# Side-chain substitutions in a minibinder against tRNA(adenine(34)) deaminase

The target is tRNA(adenine(34)) deaminase from Alphaproteobacteria.

Target sequence: MTEHQDFMRQALTLGEAADKEGDMGVGAVIVRDGKVIGRGRNRMHSRRDPLIHAETDAIADACKALDTDDLSGSTLYTTMEPCPMCAGAMMNAKIGHWVLGGRFKAVGRRYGDYSVETFLKFVDANIEVTTGILPDECQALRNRYYARR

Starting binder sequence: NKEIKEEGIKIIDELMDLAVEDAEKFDAEEMLKLVDELARLFPNSKEIQKILEGIKELIRKAAENKDDEEKFDELKDKLIDKLAELQTEVRNQ

Computed backbone of the complex, before any changes:
Amino acid sequence: MTEHQDFMRQALTLGEAADKEGDMGVGAVIVRDGKVIGRGRNRMHSRRDPLIHAETDAIADACKALDTDDLSGSTLYTTMEPCPMCAGAMMNAKIGHWVLGGRFKAVGRRYGDYSVETFLKFVDANIEVTTGILPDECQALRNRYYARR
Amino acid sequence: NKEIKEEGIKIIDELMDLAVEDAEKFDAEEMLKLVDELARLFPNSKEIQKILEGIKELIRKAAENKDDEEKFDELKDKLIDKLAELQTEVRNQ
Repeated sequence: MTEHQDFMRQALTLGEAADKEGDMGVGAVIVRDGKVIGRGRNRMHSRRDPLIHAETDAIADACKALDTDDLSGSTLYTTMEPCPMCAGAMMNAKIGHWVLGGRFKAVGRRYGDYSVETFLKFVDANIEVTTGILPDECQALRNRYYARR
Repeated sequence: NKEIKEEGIKIIDELMDLAVEDAEKFDAEEMLKLVDELARLFPNSKEIQKILEGIKELIRKAAENKDDEEKFDELKDKLIDKLAELQTEVRNQ
């Protein structure tokens, strides 16, 4: 199992916790210098807050733990392609490498023709994106949410 | 071996089912039994044993703080984080 798969597996396990809590099964971890510095999961329903996605939750966790607003040099692993809100938050946190499991196109369109790539081109950002890390497992977990609604 | 790894992952999933419960349903005794079972499955892994000791401490502290919603939720989040770390370590055995 590659290093990317190991970190995505941790994100998946956090997403499983969100699913068990009745939220959308999406998890994220933030890694710097080979260590997890932040962890997050979707808490939208359980916390009644539509701003608490896995990515924003992980950013808040890392920033609180490190007492900083700057996550430069880090990689964010997310089990699902970040929505426009989370993509903006990840840019604001200066996370330079984004590693994605599932994609909106593969599970049905949520935000029209939006993708991380079209977003980054639109804002003229130079961010490294790695895709296809455990995509089937990541997408299956997220799809459980829709199967029970 | 593969069979022991798969059993470990199953027990971690059972622990996660219990760990996500709110304070009223948080069953520390059952969780501690499952942690002891994991410790017996991986007796020679110092890393797994260290993680399991941390998990036991978090379970006990969460149980002691059931009446403090903010503190209980903080401890629950730490426990969930440690279970995710444990699963990764077990998968790498």

All structures and binding outcomes here are computed predictions, with no affinity measurements behind them.

## Where helices 1 and 4 meet the target

A84->Q is predicted to be a large loss for binding. In the parent sequence, this alanine of binder helix 4 rests against target T13 and L14. The variant cannot be placed on the target with confidence, which suggests that the space is too tight for a long, polar side chain.

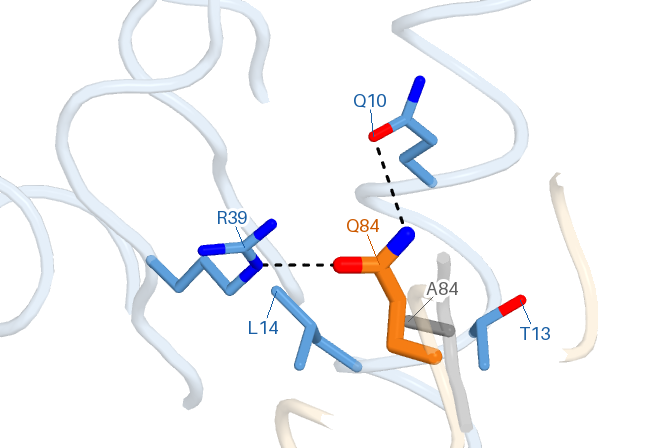
A84->Q beside target Q10, T13, L14 and R39, with the old side chain gray, the new one orange and target residues blue. Here and below, any dashes link polar atoms that lie close in one sampled model; only those that persist from model to model count as bonds in the text.

V20->Y probably leaves the binder holding the target far less tightly, by prediction. The helix 1 valine nestles among target A17, K20 and E21, whereas the tyrosine variant has no reliable bound arrangement. The ring may be too bulky for this site.

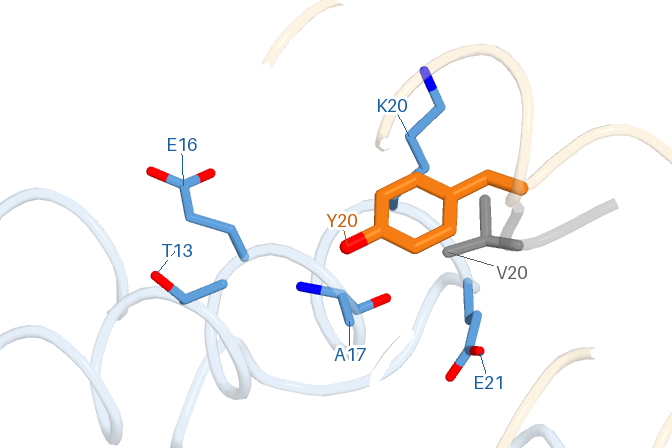
V20->Y with target T13, E16, A17, K20 and E21.

Introduced into this binder, V20->P + E85->N is a major predicted setback. The pair replaces the same valine and a helix 4 glutamate that only grazes target Q10 and R39, and the modelled complex is again uncertain. Proline's tendency to disrupt helices makes it the likelier cause, although neither substitution is tested alone.

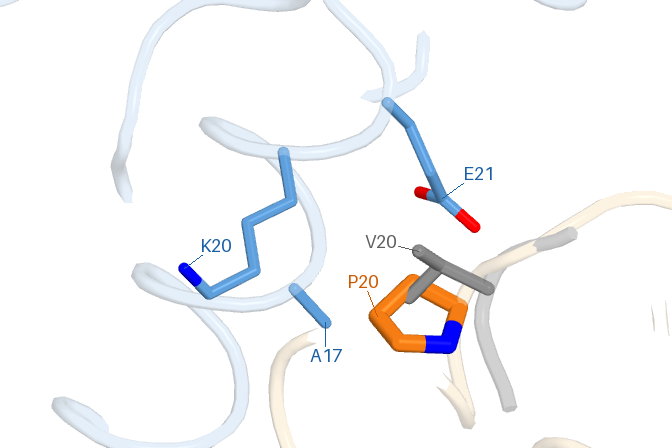
V20->P with target A17, K20 and E21.

## Along helix 4 and its neighbors

R91->Q is a predicted gain for binding. The binder's arginine lies against target R9, bringing two positive charges together. Glutamine keeps the contact and presumably relieves the repulsion, a benefit that appears to outweigh the loss of binder Q87's hydrogen bond and packing with target T13. This variant becomes the parent sequence.

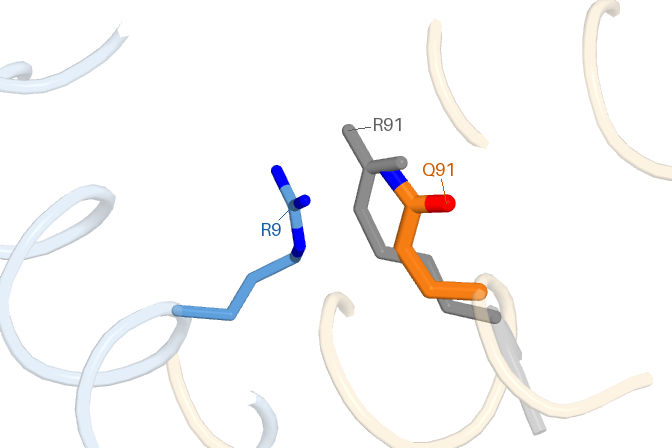
R91->Q with target R9.

D13->S + D81->V is expected to weaken binding greatly. Binder D13, in helix 1, sits near the negative target E16 but forms a salt bridge with target K20, which serine hardly reaches. In helix 4, valine retains D81's contact with target R39 and removes a negative charge near target D61. Binder Q87 regains its bond to target T13, while binder N92 loses one to target D6 and other packing shifts. The missing salt bridge may matter, but the two substitutions cannot be separated.

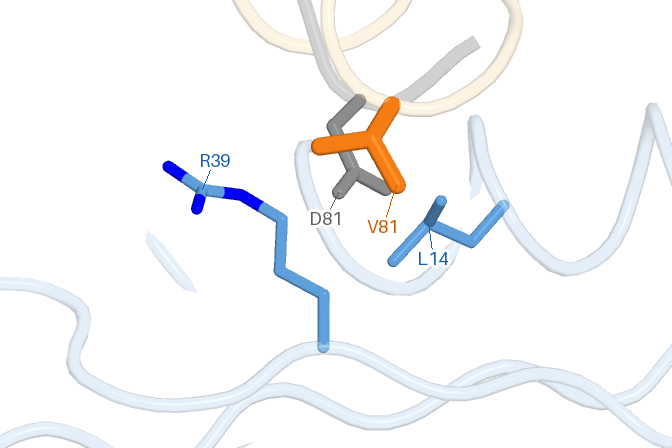
D81->V with target L14 and R39.

In this binder, L83->I is a computed setback for binding. Both side chains make only glancing contact with target T13, and binder Q87 moves closer to that threonine, so the contacts do not explain the result. Isoleucine's branching near the backbone may suit this part of helix 4 less well.

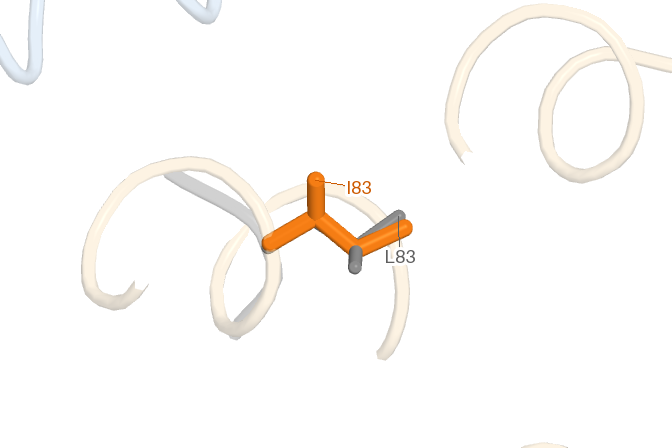
L83->I, with no target residue near enough to be drawn.

## Polar contacts and the interface margins

D17->S + E85->Q is a large predicted loss for binding. Binder D17, in helix 1, lies against target K20 and forms a salt bridge with it, whereas serine offers only a hydrogen bond. Glutamine at 85 still brushes target Q10 but no longer R39. The weaker pairing with K20 is a plausible cause, though both substitutions remove negative charge near basic target residues.

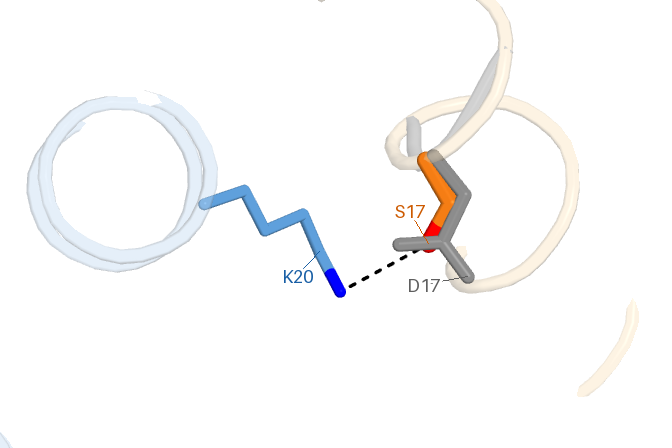
D17->S with target K20.

D17->W + V20->Q is expected to leave the binder much more loosely attached. Together they remove a salt bridge to target K20 and the valine that fits among target A17, K20 and E21. No dependable complex emerges, and either substitution could be responsible.

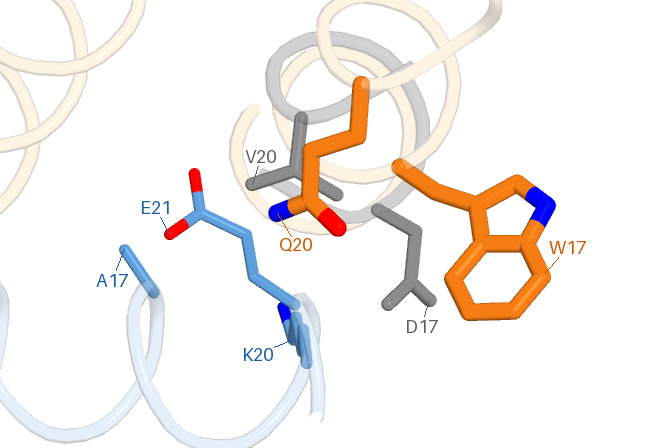
D17->W and V20->Q with target A17, K20 and E21.

Introduced together, I80->Y + Q87->T is a severe predicted setback. In helix 4, tyrosine turns isoleucine's light contacts into firm ones with target A17, E21 and R41, including a hydrogen bond to E21. Threonine, like glutamine, only skims target R9 and T13. Binder E85 gains a salt bridge to target R39, but binder V20 loses its packing with target A17, and binder A84 with target L14. The ring may be prying these snug contacts apart, though its effect is not isolated.

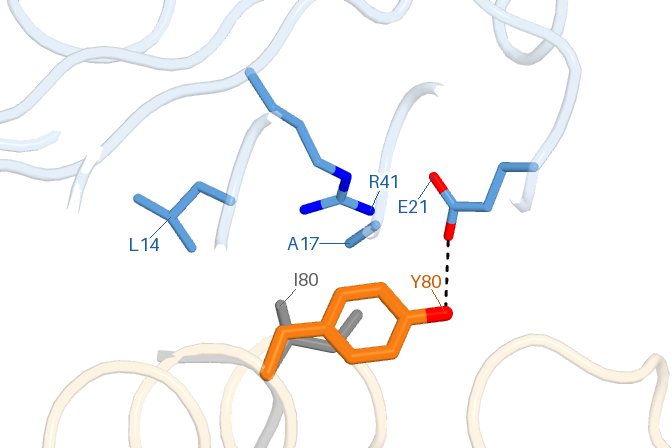
I80->Y with target L14, A17, E21 and R41.

E70->K is a predicted loss for binding. Neither side chain at this helix 4 position maintains contact with the target, so the interface offers no direct explanation. The charge reversal might act at longer range or within the binder itself.

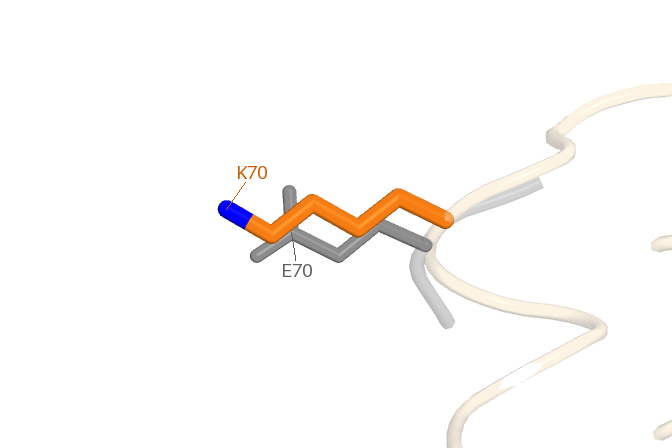
E70->K, with no target residue within drawing range.

E85->I probably leaves the binder holding the target about as tightly, according to the prediction. Isoleucine settles against target R39, which the glutamate only grazes. The added packing may offset the lost charge attraction, and the parent sequence keeps E85.

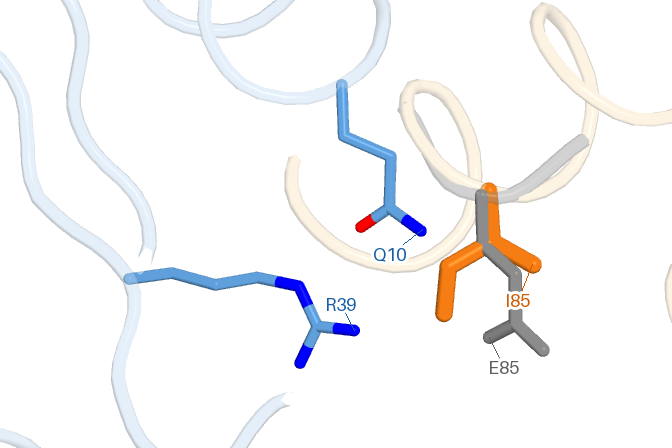
E85->I with target Q10 and R39.

## Facing the target's N-terminal helix

Introduced into this binder, Q87->V + Q91->H is a predicted improvement. Valine sits firmly against target R9 and T13, where glutamine makes only light contact. Histidine preserves the contact with R9, and binder A84 now also meets target Q10. A compact nonpolar group and a largely uncharged ring plausibly suit the arginine's long side chain, although their separate contributions are unknown. Both enter the parent sequence.

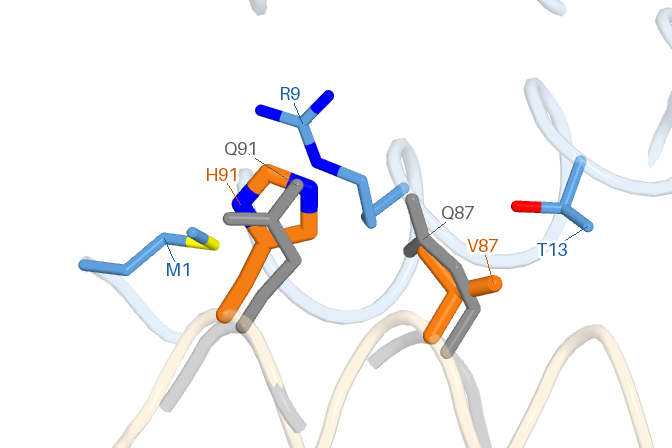
Q87->V and Q91->H with target M1, R9 and T13.

D67->G + N92->K is predicted to be binding-neutral. Binder position 67 lies in a loop and has no lasting target contact with either residue. At the end of helix 4, lysine exchanges N92's hydrogen bond to target D6 for a salt bridge. That pairing may be too exposed to water to add much, and neither substitution is retained.

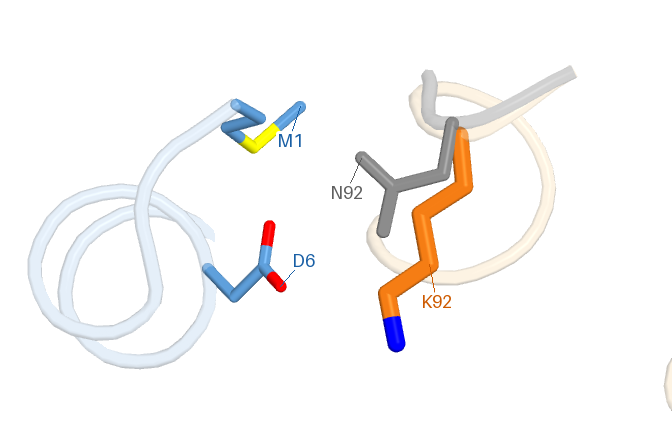
N92->K with target M1 and D6.

D81->W + A84->L is expected to loosen the binder's hold considerably. Tryptophan keeps the contact with target R39 and reaches target D61, while leucine meets the same target residues as alanine: Q10, T13 and L14. However, binder M16 comes away from target A17, and binder V87 from target R9 and T13. The added bulk may wedge the surfaces apart, consistent with A84->Q, but either substitution could contribute.

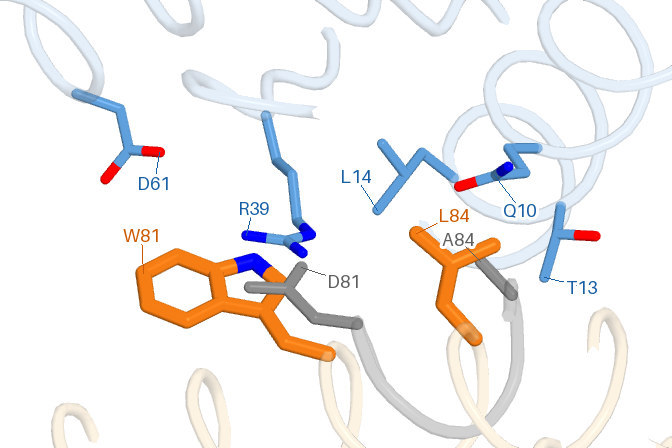
D81->W and A84->L with target Q10, T13, L14, R39 and D61.

In this binder, N92->D is a neutral change for predicted binding. It replaces the hydrogen bond to target D6 with two negative charges side by side. Taken with the lysine variant, this suggests that position 92 is largely indifferent to charge. The parent sequence keeps asparagine.

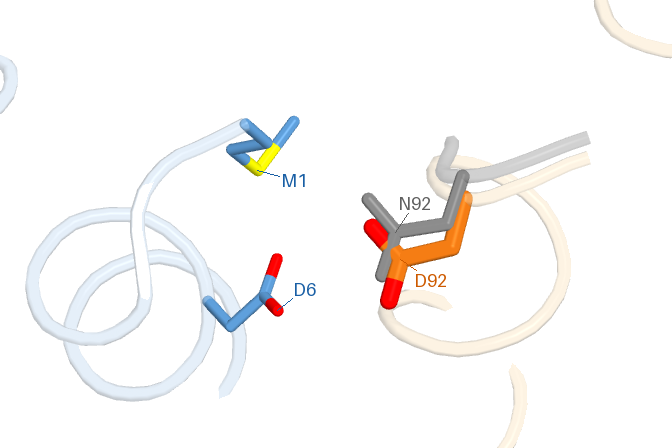
N92->D with target M1 and D6.

D17->Y + H91->G is a large predicted loss for binding. Tyrosine still lies against target K20 but cannot form the salt bridge, and glycine gives up the contact with target R9. Binder A84 also leaves target Q10. A salt bridge from binder D77 to target R47 and closer contact between binder I80 and target R41 apparently do not compensate. Both substitutions remove an interaction, and glycine may also destabilize the helix.

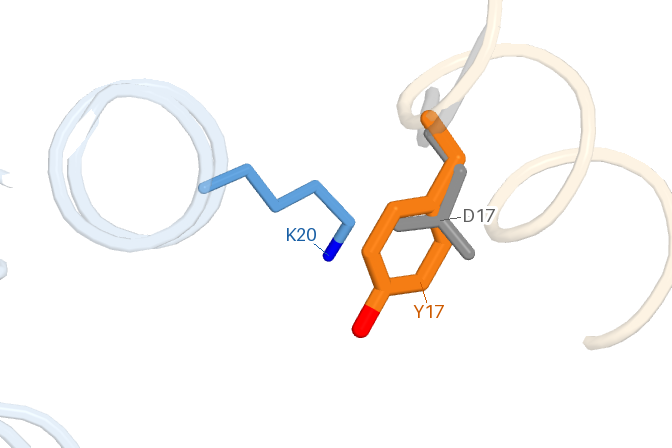
D17->Y with target K20.

T88->V is expected to leave the binder holding the target more tightly. The helix 4 threonine touches target D6 and hydrogen-bonds to its backbone. Valine, similar in shape but with a methyl in place of the hydroxyl, gives up that bond and fits against target D6, R9 and Q10. Broader nonpolar contact seems to be worth more here, and the substitution is kept.

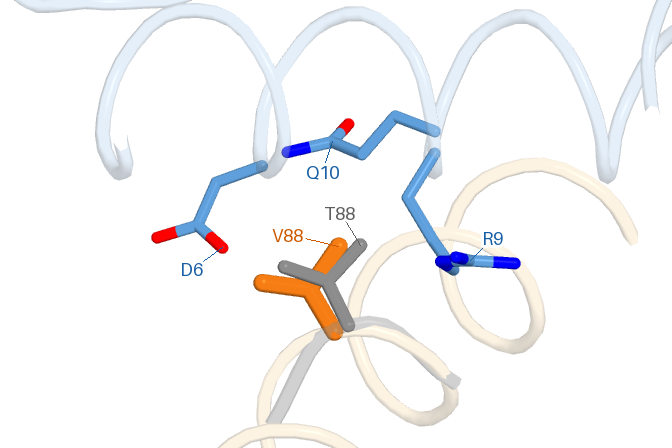
T88->V with target D6, R9 and Q10.

## What the target wants from a binder

The best design differs from the start by Q87->V + T88->V + R91->H, with position 91 reached by way of glutamine. It is predicted to bind far better than the starting binder, through a confidently modelled interface.

Its sequence is: NKEIKEEGIKIIDELMDLAVEDAEKFDAEEMLKLVDELARLFPNSKEIQKILEGIKELIRKAAENKDDEEKFDELKDKLIDKLAELVVEVHNQ

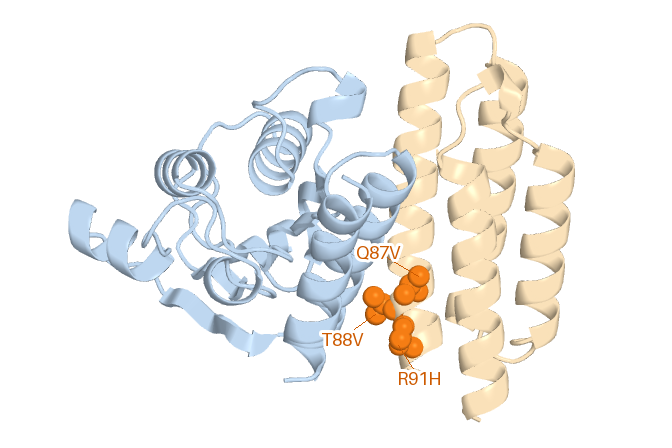
The whole final complex, with the target pale blue, the binder pale orange and side chains that differ from the start as orange spheres.

Against the target's N-terminal helix, the predictions favor compact side chains with little or no charge. These are alanine at binder position 84 against target Q10, T13 and L14, valine at 88 against target D6, R9 and Q10, and valine at 87 together with histidine at 91 against target R9. Further along that helix, binder M16, V20 and I80 surround target A17.

Acidic binder residues meet the target's basic ones: D13 and D17 pair with target K20, D77 pairs with target R41 and R43, and D81 and E85 face target R39. Every variant lacking D13 or D17 fares far worse in the predictions, although each carries a second substitution, and D77 is never varied. Binder positions 85 and 92 appear more tolerant.

The predictions argue against an arginine opposite target R9, and against enlarging binder positions 20 and 84. With less certainty, they disfavor large rings at 80 and 81 and proline or glycine in the contacting helices. Residues with little or no target contact, such as binder L83 and E70, also merit care. Overall, the modelled interface rewards close, modestly sized packing that leaves the neighboring contacts intact.